Interviewer: What is the target?

Designer: FliJ from Bacillota, a protein of the flagellar export machinery.

Interviewer: Here is its sequence: MAKFHYSMENILNVKTKIEEQKKMELAKAMMDHKVETDRQEAIKAELDATIEDFRERQKQSQSVSEFQRQNHNVNYYEKAYKAQKQVVVKAKDKVESKRKALQKALEEKKIQEKLKEKALNVFLEEEKYKEIKILDEIVGFRYSTKSGEE

And the starting design, a 67-residue minibinder: MKDKKDLSEDFKIDLQEIAKEILEIALDLLKKQGGSDSKDVRKFRASLMAEFEEWLEEDEEEAKKKQ

Modelled complex:
């Protein structure tokens, strides 16, 4: 019995390595998305605190320059929050992109696995035919030998 | 030989195993970023599991269309 040797094993190995790389890329994108979401929450908390401080100061007599400074702080955090929302959206989009890349890599690896399975099945059928031919030769030799003995 | 059914089950199992591997990689990355509060880790794990469950549901719906 000959051993099965799959000629495209290197291609399957490459597809397996690509799959592993895409898993790592997706994991990193997911962690980055969490980091940016946590940052968004922190900026939102600062914005809310700044707005509350602004409202409390309005209940008291304040200088014009103090009022303008607080209004600037609210505007600063509002701009920071709006900008961070966009960063979070982009991070989520990257997660989706990496998920699609991993799915493609999984599908490509699956194709190579199916090709290997087909090659194995062909090899096994060929080995069966070789056994059948050997048996046919043995049976034919027995009939020829018995006929010659007469 | 039920090769199609066996491959379908293997693919489904592979997706679950892949989800576990990605979760472990992502949690390791979180730990490297300055530590992991157990509540923060739990929230992150839950978020990841929800995303993977959605992916598995999409894969199951596509498998139903092939049947």
């Amino acid at each position: 019995m000959a051993k099965f040797h799959y000629s495209m094993e290197n291609i399957l190995n490459v597809k397996t390595k690509i799959e592993e790389q895409k898993k790592m890329e997706l994991a990193k994108a997911m962690m980055d998305h969490k980091v940016e979401t946590d940052r968004q929450e922190a900026i939102k908390a600062e914005l809310d605190a700044t707005i509350e401080d602004f409202r409390e100061r309005q209940k008291q007599s304040q200088s014009v320059s103090e009022f303008q400074r607080q209004n600037h702080n609210v505007n600063y955090y509002e701009k920071a929050y709006k900008a961070q929302k966009q960063v979070v959206v982009k991070a989520k989009d990257k997660v989706e992109s990496k998920r699609k890349a991993l799915q493609k890599a999984l599908e490509e690896k699956k194709i190579q696995e199916k090709l290997k399975e087909k090659a194995l099945n062909v090899f096994l059928e060929e080995e069966k035919y070789k056994e059948i031919k050997i048996l046919d030769e043995i049976v034919g030799f027995r009939y020829s030998t018995k006929s010659g003995e007469e | 030989m039920k090769d199609k059914k066996d491959l379908s089950e293997d693919f489904k199992i592979d997706l679950q195993e892949i989800a576990k591997e990605i979760l472990e990689i992502a949690l390791d990355l979180l730990k490297k970023q300055g530590g992991s509060d157990s509540k923060d880790v739990r929230k992150f794990r839950a978020s990841l599991m929800a995303e993977f469950e959605e992916w598995l549901e999409e894969d199951e719906e596509e498998a139903k269309k092939k049947q």

Where is the site?

Designer: On two helical stretches of the target, Glu19 to Asp38 and Val95 to Lys114, faced by two binder helices. All the structures and outcomes here are computed predictions, not measurements.

Interviewer: Mutations are always in the binder, their contacts are on the target, and each mutant builds on the incumbent, the best design so far. Take D3S/L15V/Q33L/L48H. Asp3 has no stable partner, Leu15 grazes Leu106, Gln33 touches Met31 and Leu48 touches Met30. True or false: predicted binding weakens.

Designer: True, and greatly. No reliable pose emerges. A polar histidine may suit the target's Met30 poorly, but any of the four could contribute.

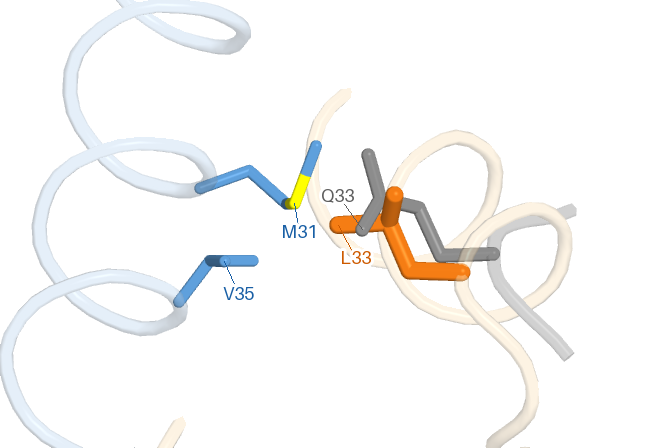
Q33L overlaid on the earlier pose near target Met31 and Val35, with the old side chain gray, the new one orange and target residues blue. In every panel, a dashed line is a polar contact in that particular model; the text goes by what most predictions agree on, which may be fewer bonds.

Interviewer: In I25M/E51W, Ile25 lies against Met24 and Ala27, and Glu51 forms a salt bridge with Lys92. True or false: the mutant is no longer predicted to bind as well as the incumbent.

Designer: False; it is predicted to bind better and becomes the incumbent. Met25 adds Lys23, while Trp51 trades the salt bridge for Leu26, Met30, Val95 and Arg99. Covering nonpolar surface across both target helices probably helps, though the two mutations share the credit.

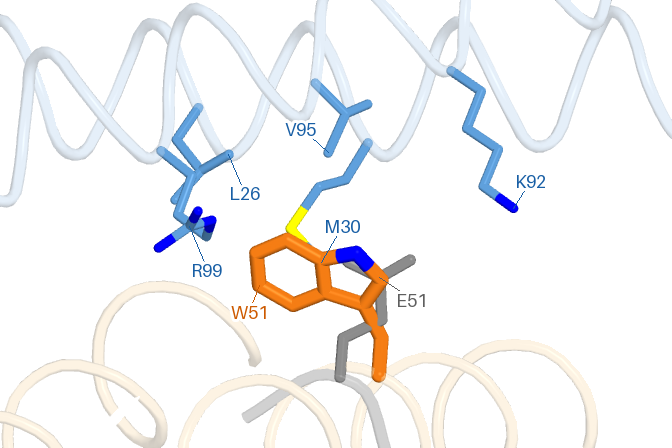
E51W with target Leu26, Met30, Lys92, Val95 and Arg99.

Interviewer: Ala26 touches Ala27, and Leu29 touches Ala27, Lys28 and Met31. Does A26M/L29K enhance predicted binding?

Designer: No, it falls sharply, with no dependable pose. Methionine may crowd a tight spot, and lysine may be repelled by the target's Lys28.

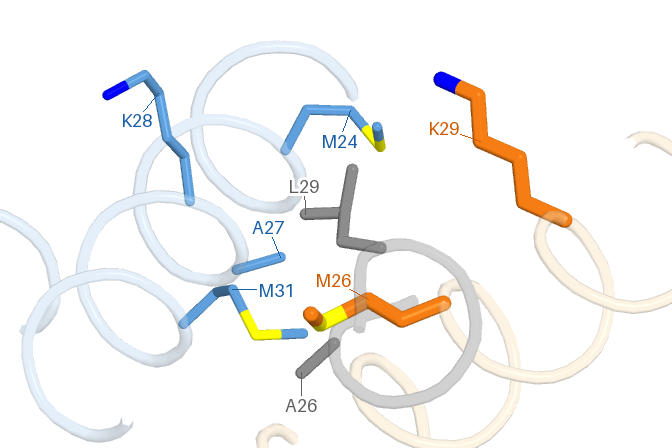
A26M/L29K with target Met24, Ala27, Lys28 and Met31.

Interviewer: In D10A/W55D, Asp10 touches Lys110 and pairs with Lys114, while Trp55 rests on Arg99 and Gln103. True or false: this makes a weaker binder in the model.

Designer: True, far weaker. Ala10 holds no lasting contact, and binder Trp51 loses Leu26. Asp55 forms a salt bridge with Arg99, apparently too little to replace a broad ring and the Lys114 pairing.

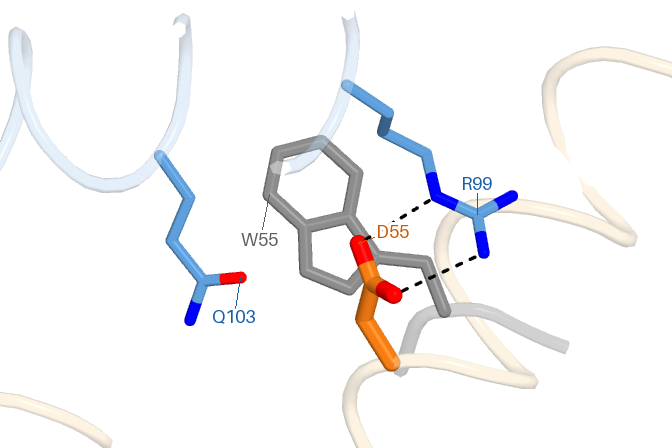
W55D near target Arg99 and Gln103, with the old binder overlaid on the new pose.

Interviewer: Consider L7F/L29Q/F44Y/L48A. Leu7 touches Lys110; Leu29 touches Ala27, Lys28 and Met31; Phe44 touches Met30, Met31 and Lys34; Leu48 touches Met30. True or false: predicted binding falls short of the incumbent's.

Designer: True, by a long way, and the pose is uncertain. Three mutations shrink or add polarity to the cover over the target's Met30 and Met31, a plausible cause.

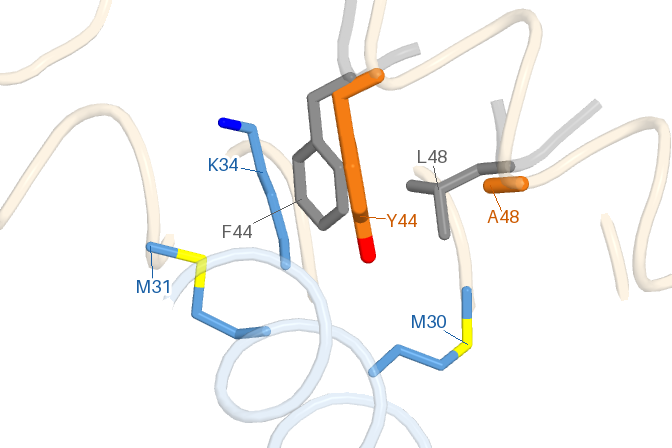
F44Y/L48A with target Met30, Met31 and Lys34.

Interviewer: Phe11 meets Gln103 and Leu106, and Asp59 brushes Gln103. Does F11L/D59I enhance computed binding?

Designer: Yes, it does, and both mutations carry forward. Leu11 touches Leu106 and Glu107, while Ile59 still only brushes Gln103. Leucine may fit more comfortably, but the contacts don't clearly explain the gain.

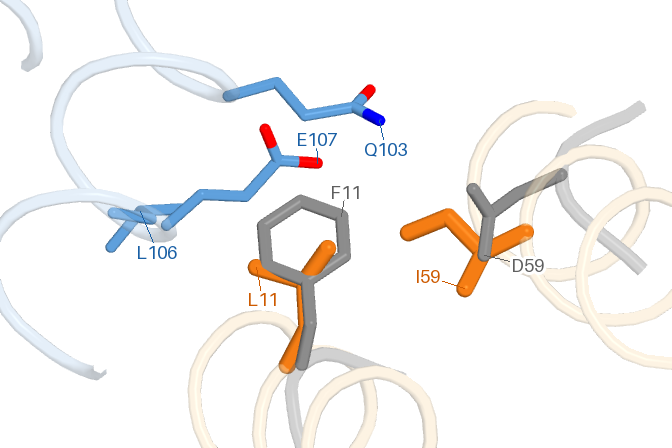
F11L/D59I with target Gln103, Leu106 and Glu107.

Interviewer: In Q33F/G35I/D40S/E58D, Gln33 touches Met31, and Gly35, in the loop, has no stable partner. Asp40 pairs with Lys34 but sits near Asp38, and Glu58 grazes Arg99. True or false: predicted binding weakens.

Designer: False, it strengthens, making this the incumbent. Phe33 covers Met31 and Val35, Ile35 grazes Val35 and Asp38, Ser40 skims Lys34, and Asp58 has no lasting contact. Binder Leu30 shifts from Lys34 to Met31. Added nonpolar cover and less repulsion from Asp38 may outweigh the lost salt bridge.

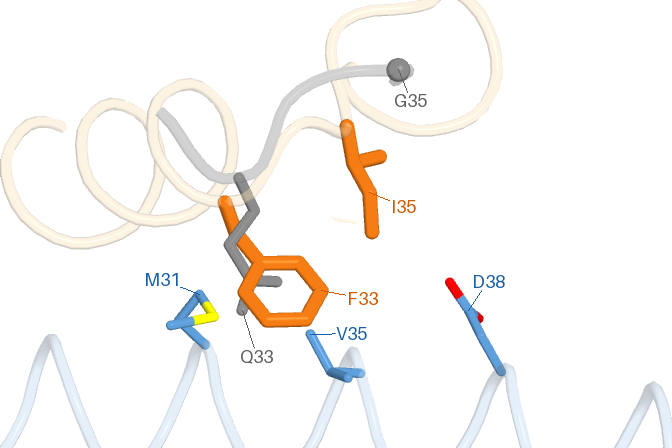
Q33F/G35I with target Met31, Val35 and Asp38.

Interviewer: In L30A/R42A, Leu30 lies against Met31, and Arg42 has no regular contact. True or false: the mutant is expected to bind less well than the incumbent.

Designer: True, it is expected to bind less well. Ala30 hardly reaches Met31 and Ala42 stays clear of the target, so the shortened leucine is the likelier cause.

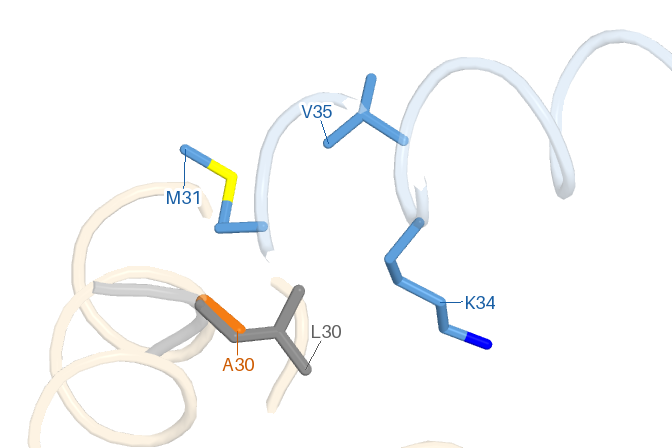
L30A with target Met31, Lys34 and Val35.

Interviewer: Ile22 touches Lys23, Leu26 and Ala27, and Leu30 touches Met31. Does I22V/L30A enhance predicted binding?

Designer: No, it reduces it. Val22 keeps those partners, but Ala30 only skims Met31. Binder Leu11 loses Gln103, which it touches in the incumbent, and Phe33 loses Val35. Smaller side chains probably loosen the fit.

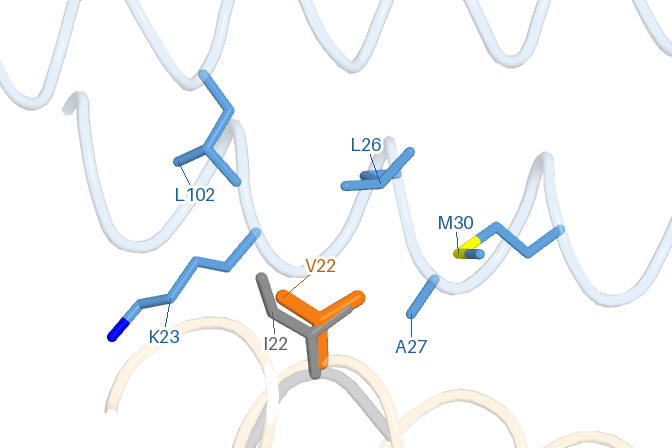
I22V with target Lys23, Leu26, Ala27, Met30 and Leu102.

Interviewer: Take D10N/L11V/I22Y/F33M. Asp10 meets Lys110 and Lys114; Leu11 meets Gln103, Leu106 and Glu107; Ile22 meets Lys23, Leu26 and Ala27; Phe33 meets Met31 and Val35. True or false: modelled binding weakens.

Designer: True, drastically, and no convincing pose appears. Tyrosine may be too bulky, and asparagine lacks the charge for a salt bridge, but neither is isolated.

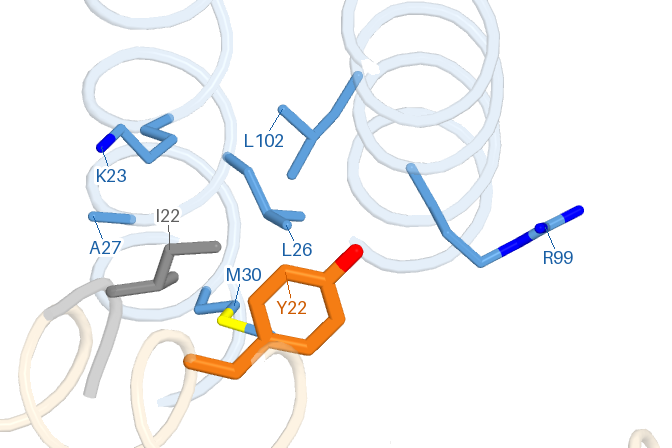
I22Y overlaid on the earlier pose near target Lys23, Leu26, Ala27 and Met30.

Interviewer: In E21H/F44M, Glu21 pairs with Lys23 close to the like-charged Glu20, and Phe44 touches Met30 and Lys34. True or false: the mutant no longer matches the incumbent's predicted binding.

Designer: True, it falls far below. His21 touches and hydrogen-bonds to Lys23, and Met44 exchanges Met30 for Met31. Binder Leu11, Ala26 and Phe33 each lose a contact. Giving up the salt bridge and the ring on Met30 may unsettle the whole fit.

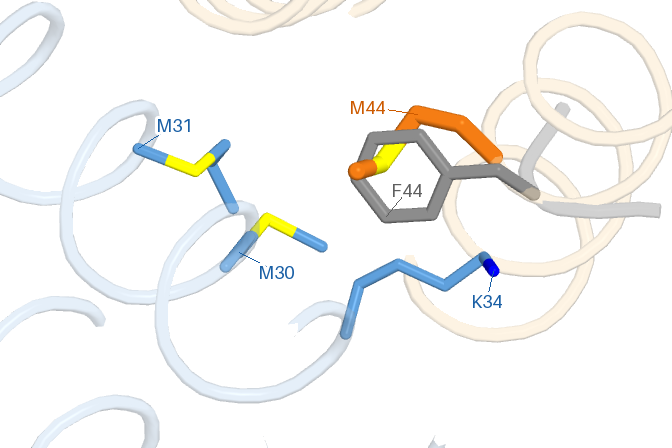
F44M with target Met30, Met31 and Lys34.

Interviewer: Glu21 pairs with Lys23, Ile35 grazes Val35 and Asp38, Phe44 touches Met30 and Lys34, and Trp51 spans Leu26, Met30, Val95 and Arg99. Does E21D/I35V/F44Y/W51F enhance predicted binding?

Designer: No, it drops steeply. Asp21 keeps the salt bridge and Phe51 keeps its partners, but Val35 of the binder drifts free and Tyr44 leaves Met30. Binder Leu30 gains Lys34, while Ala26, Leu29 and Phe33 each lose a contact. Uncovering Met30 is again a suspect.

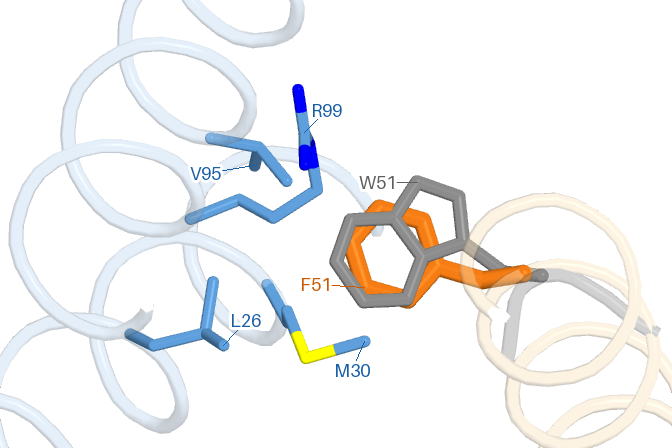
W51F with target Leu26, Met30, Val95 and Arg99.

Interviewer: In L11E/A26P, Leu11 touches Gln103, Leu106 and Glu107, and Ala26 touches Ala27. True or false: the binder is predicted to weaken.

Designer: True, severely, with no trustworthy pose. Proline tends to break helices, and the target's Glu107 may repel the new glutamate.

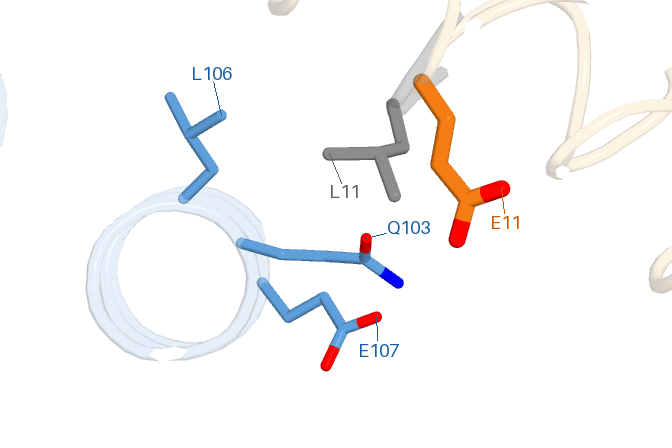
L11E overlaid on the earlier pose near target Gln103, Leu106 and Glu107.

Interviewer: Consider L7H/L29I/L30V/F33Y. Leu7 touches Lys110. Leu29, Leu30 and Phe33 surround Met31, with Leu29 also on Ala27 and Lys28, and Phe33 on Val35. True or false: computed binding falls behind the incumbent's.

Designer: True, far behind. His7 hydrogen-bonds to Lys114 instead, Ile29 and Val30 keep their partners, and Tyr33 loses Val35. Binder Asp10 loses Lys110 and Leu11 loses Gln103, though Asp14 escapes the like-charged Glu113. Packing seems to suffer at both ends, and isoleucine and valine generally suit helices less than leucine.

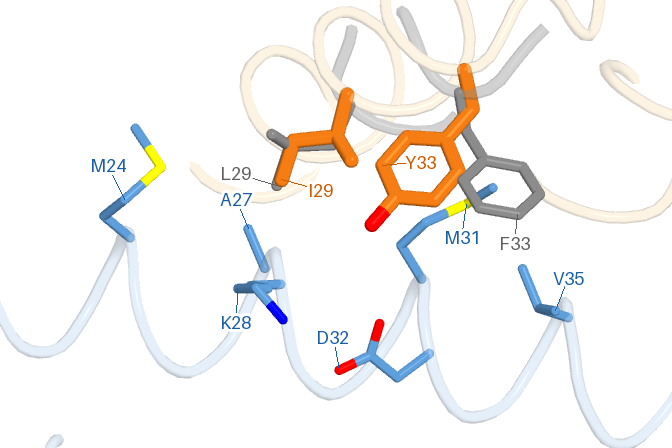
L29I/F33Y with target Ala27, Lys28, Met31 and Val35.

Interviewer: Ile22 meets Lys23, Leu26 and Ala27; Leu29 meets Ala27, Lys28 and Met31; Phe33 meets Met31 and Val35. Trp55 lies on Arg99, Leu102 and Gln103, hydrogen-bonding to the last. Does I22E/L29I/F33W/W55E enhance predicted binding?

Designer: No, it greatly reduces it, leaving the pose unresolved. Placing charges against the target's Leu26 and Leu102 is probably costly.

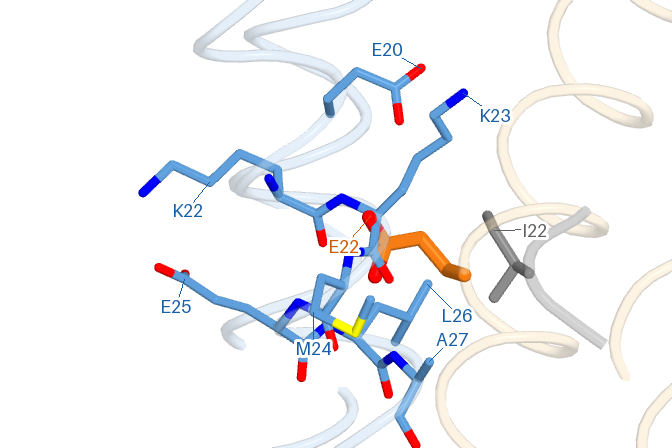
I22E overlaid on the earlier pose near target Lys23, Leu26 and Ala27.

Interviewer: In D10E/I18V/L30A/A50G, Asp10 meets Lys110 and Lys114, Ile18 meets Lys23, Leu102 and Leu106, Leu30 meets Met31, and Ala50 has no stable partner. True or false: predicted binding weakens.

Designer: True, it does. Glu10 keeps only the Lys114 salt bridge, Val18 keeps only Lys23, and Gly50 stays out of contact. Ala30 scarcely reaches Met31, and Phe33 loses Val35. Lost nonpolar packing is the likely theme.

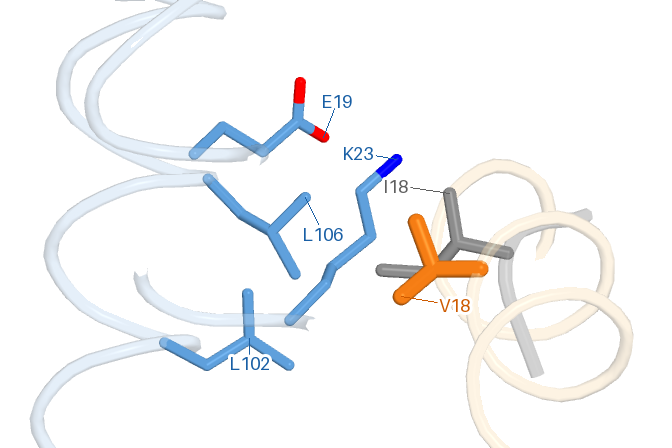
I18V with target Glu19, Lys23, Leu102 and Leu106.

Interviewer: In I18T/L30A, Ile18 again touches Lys23, Leu102 and Leu106, and Leu30 touches Met31. True or false: the mutant is predicted to bind less well than the incumbent.

Designer: True, it is predicted to be weaker. Thr18 misses both leucines and Ala30 skims Met31, although binder Ile35 gains Lys34. Threonine, like valine, seems too short, but L30A accompanies both, so their own cost is unclear.

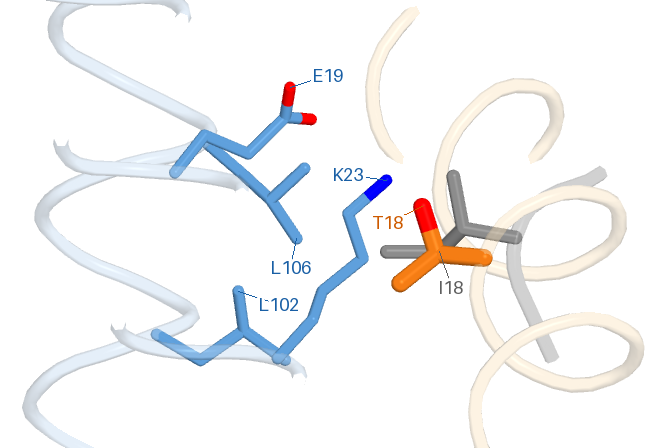
I18T with target Glu19, Lys23, Leu102 and Leu106.

Interviewer: Which design is best overall?

Designer: The one combining I25M/E51W, F11L/D59I and Q33F/G35I/D40S/E58D. It is predicted to bind far better than the start, with a confidently modelled interface.

Its sequence is: MKDKKDLSEDLKIDLQEIAKEILEMALDLLKKFGISDSKSVRKFRASLMAWFEEWLEDIEEEAKKKQ

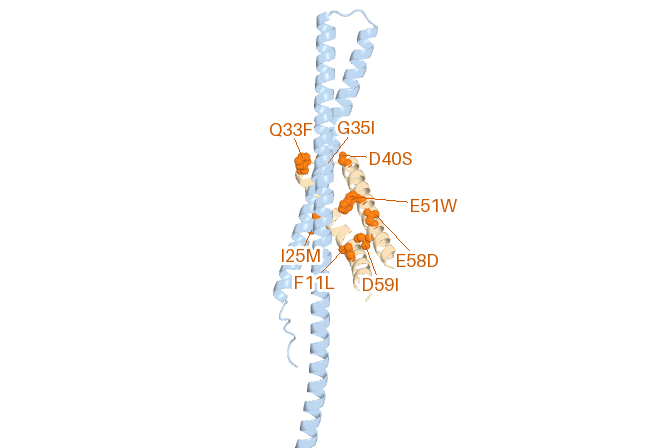
The final complex, with the target pale blue, the binder pale orange and side chains that differ from the start as orange spheres.

Interviewer: What does this target want from a binder?

Designer: The predictions favor broad nonpolar cover across both target helices, though every mutant combines mutations, so individual roles remain inferences. Binder Trp51 and Trp55 supply large rings over the target's Leu26, Met30, Val95, Arg99 and Leu102. Binder Phe44, Leu48 and Phe52 cover Met30, while Leu29, Leu30 and Phe33 enclose Met31. Aliphatic side chains suit binder positions 7, 11, 18, 22 and 25, with a small alanine at 26 facing the target's Ala27. At the edges, binder Asp10, Asp14 and Glu21 pair with Lys114, Lys110 and Lys23.

The predictions argue against charges in the nonpolar patches, shorter side chains at binder positions 18 and 30, bulk or proline at 26, and replacements for Phe44 that leave the target's Met30 less covered.